Scientist: An aspartate sits on a strand of our target, just ahead of an alanine and two valines, where a nanobody is modelled to dock. The target is the energy transducer TonB from Fretibacterium sp. OH1220_COT-178, possibly just one domain of it.

The target sequence: MDVGTLKILSKTPPEYPLFSRRRREEGKLTILITIESGRVVDAVVENGSGHARLDEAALKAVRTWRFDHAGRIRARVPVSFRLER

The starting nanobody: QVQLVESGGGLVQAGGSLRLSCAASGFTVSSYSMAWYRQAPGKEREWVAAILSDGGSTKYADSVKGRFTISRDNAKNTVYLQMNSLKPEDTAVYYCYVGRPRAYWGQGTQVTVSA

How do they meet?

Colleague: Every structure and effect on binding here comes from prediction, so treat each as a plausible estimate that nobody has measured. Numbering runs sequentially along each chain, with no antibody scheme. Your aspartate is target Asp42, which hydrogen-bonds to the backbone of binder Ser33 in CDR1. CDR2 lies by target Leu32 and Arg74, CDR3 reaches target Ala43 and the helix bearing Arg63, and framework Trp47 covers target Val45 through Gly48.

Scientist: What does Y97H do in CDR3?

Colleague: Predicted affinity is about unchanged, so the starting design remains the running best. Binder Tyr97 rests on target Val44 and hydrogen-bonds to Arg63 and the Ala43 backbone, whereas the shorter histidine only grazes target Leu59 and Arg63. New hydrogen bonds from binder Ser33 and Ser53 to target Asp42 may offset the losses here and in CDR2.

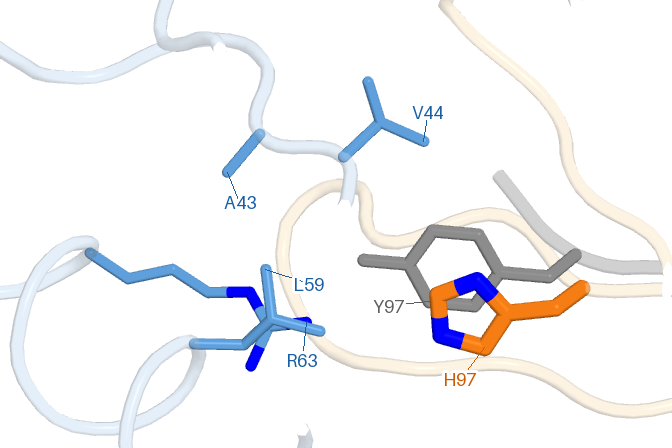
Y97H is shown with the old side chain in gray, the new one in orange, and target Ala43, Val44, Leu59 and Arg63 in blue. Only one of the repeated predictions is pictured each time, with dashes for its possible hydrogen bonds; the description keeps to bonds found in a majority of the models.

Scientist: And G99V, further along that loop?

Colleague: Predicted affinity increases, and this mutant becomes the running best. Binder Gly99 makes a backbone-to-backbone hydrogen bond with target Ala43. Valine gives that up and lightly brushes target Asp42, Ala43, Leu59 and Arg63, which hardly explains the gain. However, binder Tyr37 now meets target Ala52 and hydrogen-bonds to Asp55, so the nanobody may sit better against the helix.

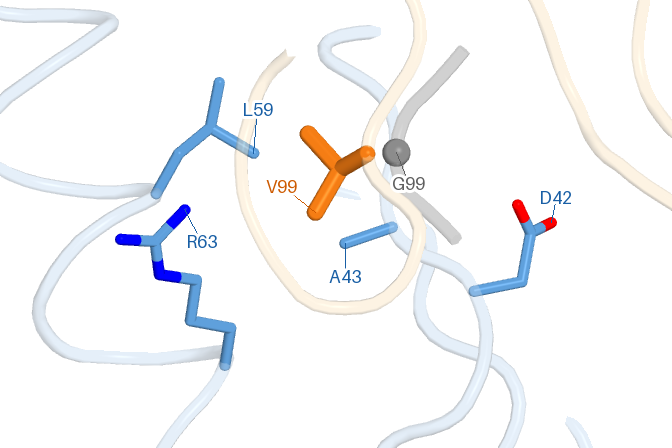
G99V is shown with target Asp42, Ala43, Leu59 and Arg63.

Scientist: With Val99 in place, what about A103P?

Colleague: It is neither a better nor a poorer predicted binder, and Ala103 stays. Alanine and proline at this CDR3 position both just skim target Arg63, so the more rigid residue adds no evident contact.

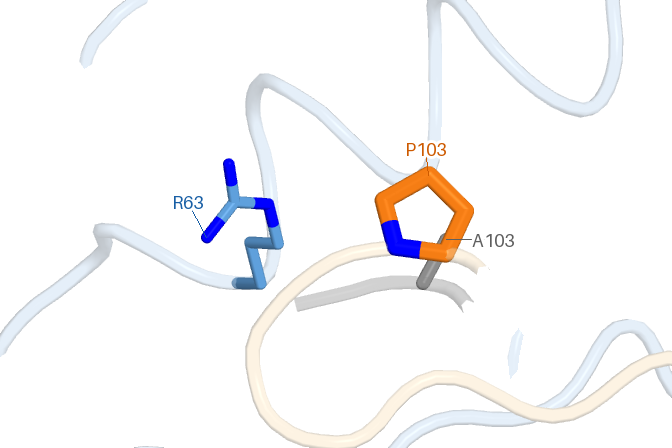
A103P is shown beside target Arg63.

Scientist: How does R100K fare?

Colleague: Predicted affinity holds roughly level, and the change is left behind. Neither arginine nor lysine at binder position 100 keeps a lasting contact with the target, and the positive charge is the same either way.

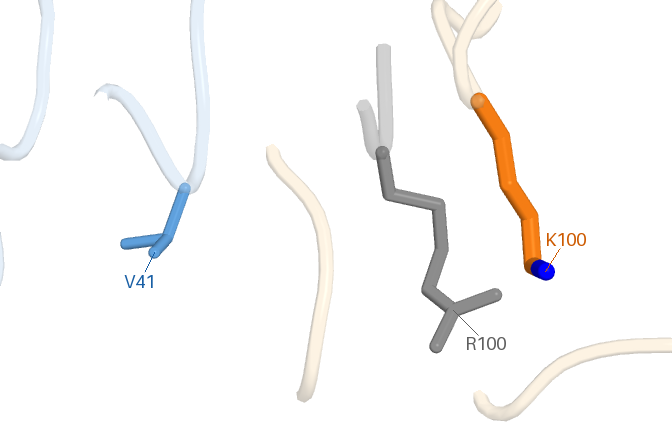
R100K is shown with target Val41.

Scientist: And its neighbour, P101Q?

Colleague: That gives a better predicted binder and a new running best. Binder Pro101 only grazes target Arg63, while Gln101 hydrogen-bonds to it through the backbone, as binder Arg100 now does too. Since these are main-chain bonds, the benefit may come from releasing proline's constraint on the loop more than from glutamine's amide.

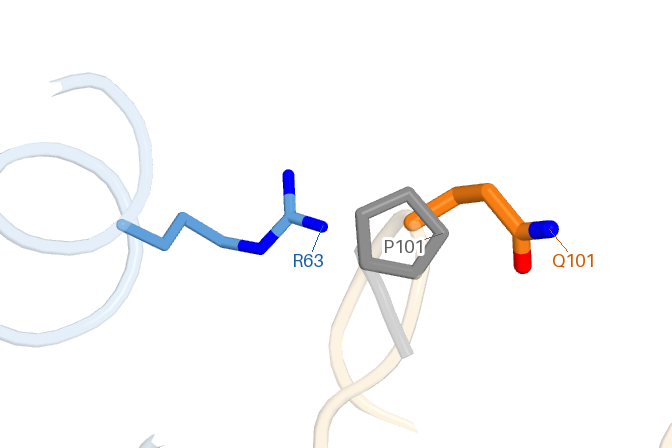
P101Q is shown near target Arg63, with the old binder laid onto the new pose.

Scientist: Over in CDR1, what happens with S33T?

Colleague: Predicted affinity decreases sharply, so serine stays. In the running best, binder Ser33 hydrogen-bonds to target Asp42 through both backbone and side chain, and lies against Val44. The mutant has no reliable docking arrangement, leaving no new contacts to read. Threonine keeps the hydroxyl but adds a methyl group, which suggests that room is tight.

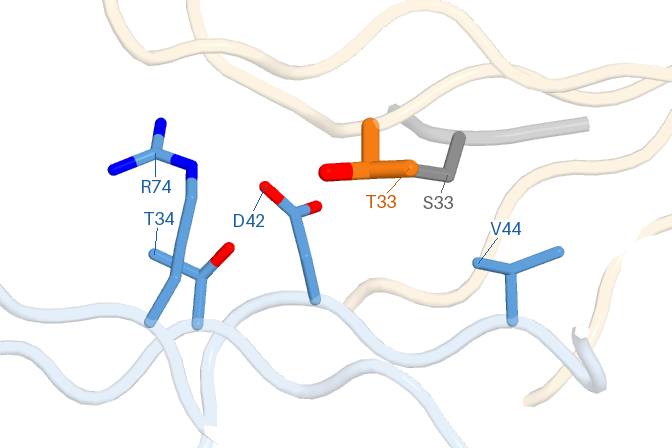
S33T is shown among target Thr34, Asp42, Val44 and Arg74.

Scientist: What about A50Y in CDR2?

Colleague: It is a poorer predicted binder and is not kept. Binder Ala50 scarcely reaches target Val44 and Val45. Tyrosine presses against target Val44 and Glu46 and hydrogen-bonds to the latter. Meanwhile binder Trp47 loses its packing with target Val45 and Gly48, and binder Tyr37 leaves target Ala52. The large ring may unseat the framework, at a cost that its new contacts cannot repay.

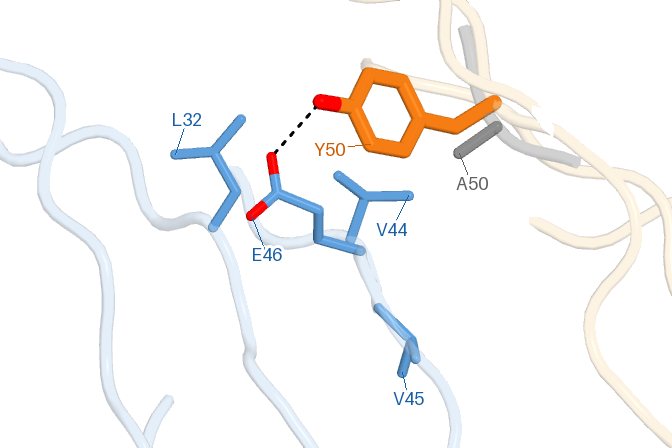
A50Y is shown with target Leu32, Val44, Val45 and Glu46.

Scientist: How does S33I compare with the running best?

Colleague: It is a far poorer predicted binder, and we keep Ser33. Isoleucine cannot supply serine's hydroxyl bond to target Asp42, and the mutant cannot be placed with confidence. A hydrophobic residue might seem suited to target Val44, but its branched bulk probably does not fit.

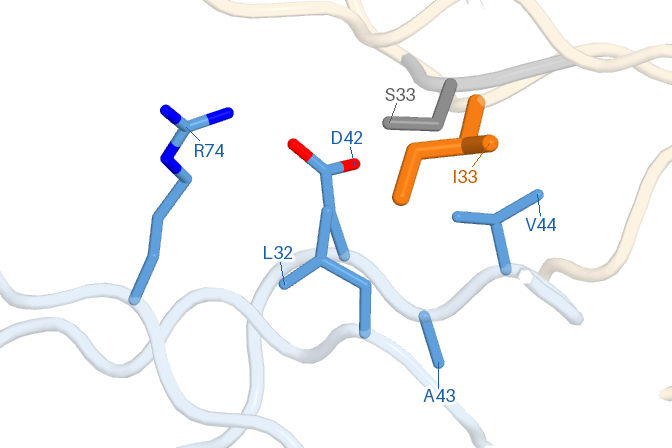
S33I is shown among target Leu32, Asp42, Ala43, Val44 and Arg74.

Scientist: And S33E+L52G together?

Colleague: There is a large decrease in predicted affinity, so neither is carried forward. No dependable pose emerges. Glutamate would replace binder Ser33 with a negative charge beside target Asp42, while glycine removes the binder Leu52 side chain that rests on target Leu32. Either could hurt, and this pair cannot separate them.

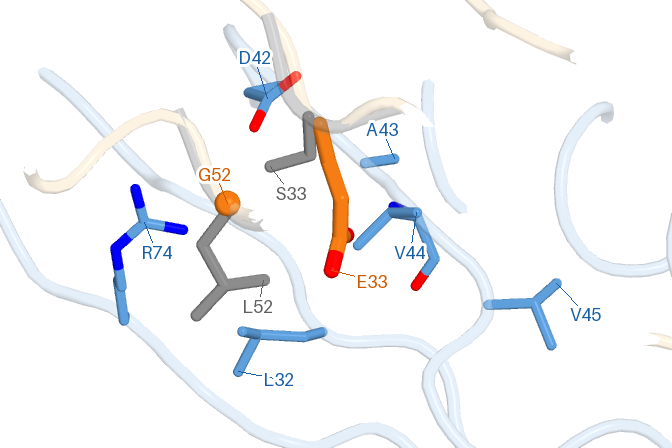
S33E+L52G is laid onto the earlier design's pose, with target Leu32, Asp42, Ala43, Val44, Val45 and Arg74.

Scientist: What comes of D54G+R100M?

Colleague: Predicted affinity increases, and both changes enter the running best. Binder Asp54 has a salt bridge to target Arg74, whereas glycine makes no stable contact. Binder Arg100's backbone bond to target Arg63 gives way to a faint touch from methionine. In exchange, the backbone of binder Ser53 bonds to target Arg74, and binder Lys59 forms a salt bridge with target Glu46. Those indirect gains may account for the result, but neither change can take the credit alone.

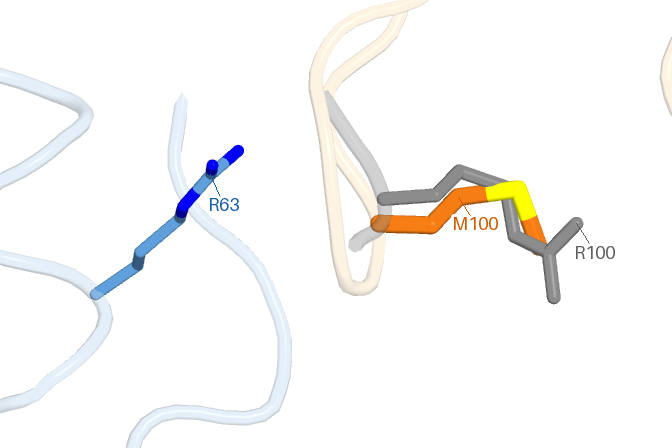
R100M is shown beside target Arg63.

Scientist: From there, what does S33K+R102Y do?

Colleague: It makes a much poorer predicted binder, and both changes are dropped. Its placement on the target is uncertain. Binder Arg102 only skims target Arg63 beforehand, while Ser33 is closely engaged with target Asp42. Lysine complements that aspartate in charge but may be too long. That fits the other Ser33 mutants, though Tyr102 could contribute.

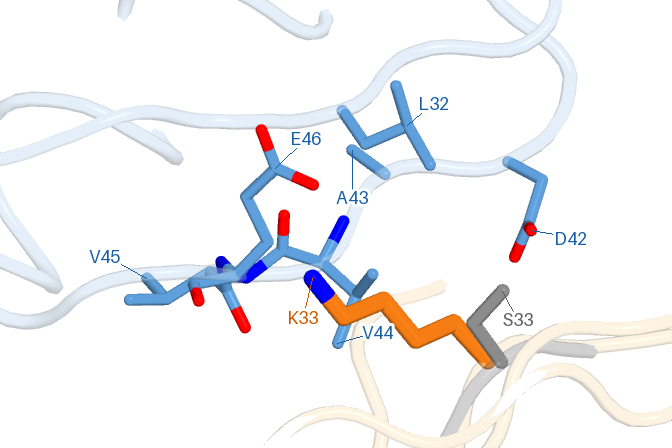
S33K is laid onto the earlier design's pose, with target Leu32 and Asp42 through Glu46.

Scientist: And G54T+V99G?

Colleague: Predicted affinity decreases steeply, and the running best stands. Binder Gly54 has no persistent target contact, Val99 by now leans on target Arg63, and the mutant finds no convincing pose. Losing valine's packing and loosening CDR3 would agree with the earlier gain from G99V. Still, the starting design docks with Gly99, so threonine in CDR2 may share the blame.

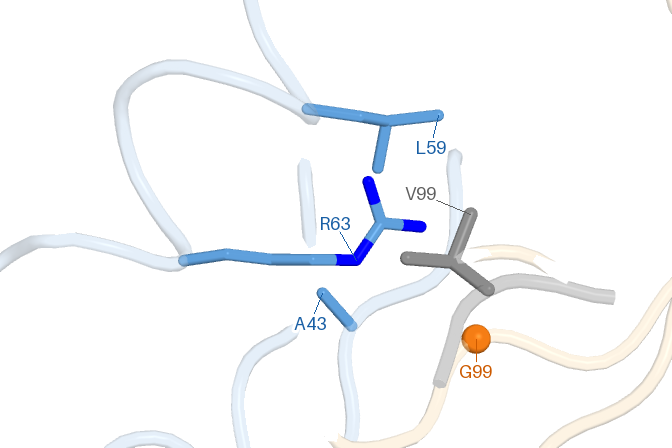
V99G is shown with target Ala43, Leu59 and Arg63.

Scientist: What about S33A+L52H?

Colleague: This is a poorer predicted binder, so it is set aside. Binder Ala33 retains the backbone bond to target Asp42 and the packing on Val44, but lacks serine's hydroxyl bond. Binder His52 touches target Leu32, as leucine does, and adds a hydrogen bond to target Glu46, which loses its salt bridge with binder Lys59. Either loss could matter. The pose survives here, consistent with position 33 needing a small residue.

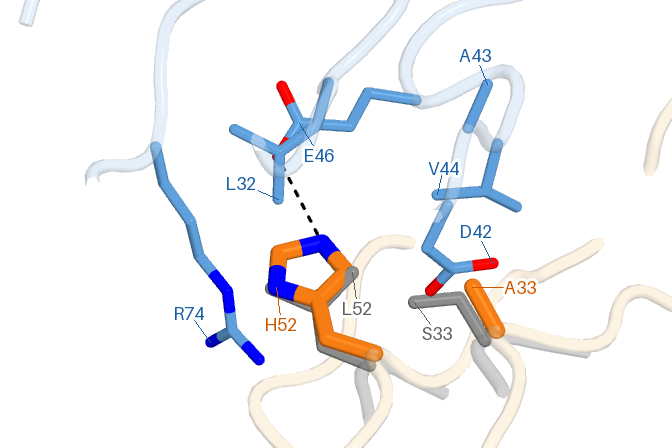
S33A+L52H is shown with target Leu32, Asp42, Ala43, Val44, Glu46 and Arg74.

Scientist: How does S33N turn out?

Colleague: Predicted affinity decreases greatly, and Ser33 remains. Serine's fit against target Asp42 and Val44 gives way to a complex too uncertain to interpret. Asparagine can donate hydrogen bonds, so polarity alone seems insufficient when the side chain is larger.

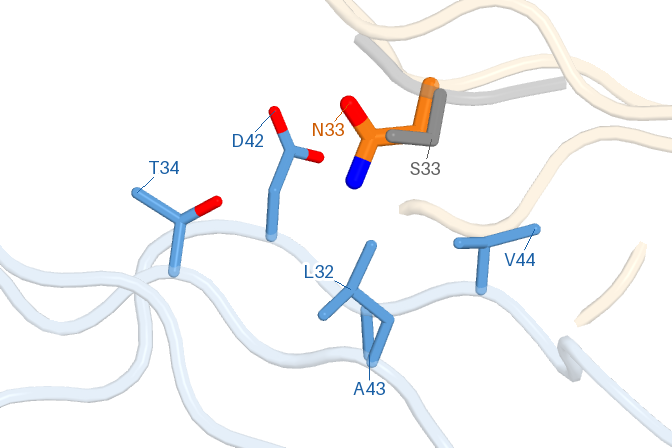
S33N is shown among target Leu32, Thr34, Asp42, Ala43 and Val44.

Scientist: Back in CDR3, what does Y97F do?

Colleague: The mutant is a better predicted binder and takes over as the running best. By this stage binder Tyr97 lies on target Leu59 without its original hydrogen bonds. Phenylalanine keeps that contact and adds target Glu56. Binder Val99 also settles against target Leu59, and binder Leu52 against target Arg74. Shedding a hydroxyl that has no target partner plausibly lets the ring fit the helix more closely.

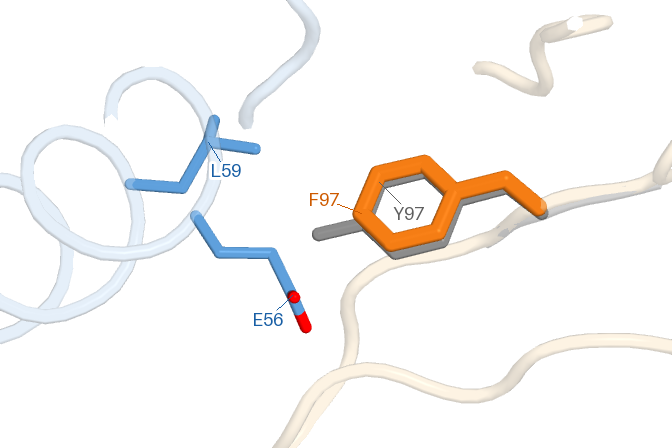
Y97F is shown with target Glu56 and Leu59.

Scientist: And L52Y?

Colleague: Predicted affinity is essentially the same, so leucine stays. Binder Leu52 contacts target Leu32 and Arg74. Tyrosine contacts target Leu32, Val44 and Glu46, hydrogen-bonding to that glutamate, but binder Lys59 loses its salt bridge there, as in the His52 mutant. It looks like a trade of one polar partner for another.

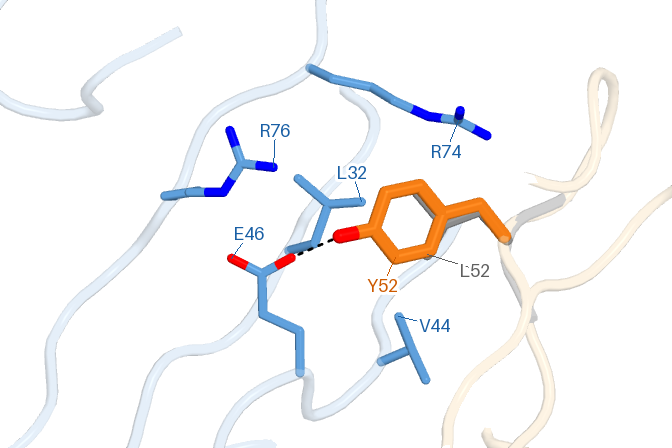
L52Y is shown with target Leu32, Val44, Glu46, Arg74 and Arg76.

Scientist: Which design is best overall?

Colleague: The one carrying D54G+Y97F+G99V+R100M+P101Q. It is a far better predicted binder than the start, with a confidently modelled interface.

Its sequence: QVQLVESGGGLVQAGGSLRLSCAASGFTVSSYSMAWYRQAPGKEREWVAAILSGGGSTKYADSVKGRFTISRDNAKNTVYLQMNSLKPEDTAVYYCFVVMQRAYWGQGTQVTVSA

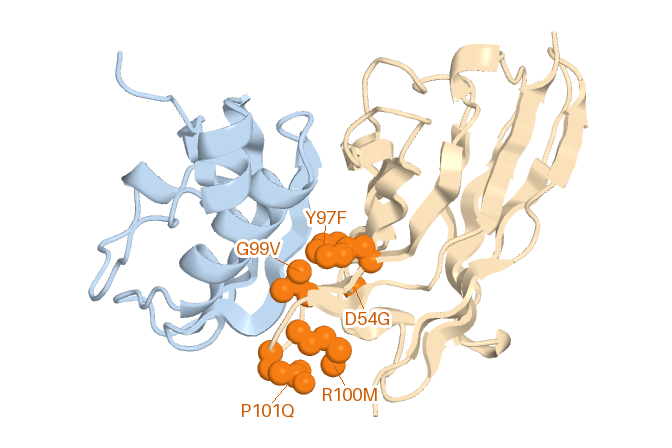
The whole final complex is shown with the target in pale blue, the binder in pale orange, and side chains that differ from the start as orange spheres.

Scientist: So what does this target want from a binder?

Colleague: Along the strands, the predictions favor serine at binder position 33, small enough to lie against target Val44 while bonding to Asp42. Binder Ser53 adds hydrogen bonds to target Asp42 and Arg74. Binder Leu52 offers a hydrophobic surface to target Leu32, and binder Lys59 a positive charge to target Glu46.

Along the helix, they favor hydrophobic binder residues, Phe97 and Val99, against target Leu59. They also prefer glutamine to proline at 101, with the CDR3 backbone bonding to target Arg63, through Met100 in the final design.

The framework carries much of the modelled interface too, though no mutant tests it directly. Binder Trp47 covers target Val45 through Gly48, binder Tyr37 and Trp105 bond to target Asp55 and Glu56 respectively, and binder Glu44 pairs with target Arg23 and Arg53.

The predictions argue against anything larger than serine at binder position 33, against a bulky ring at 50, and against counting a new contact as a gain when it displaces an existing one.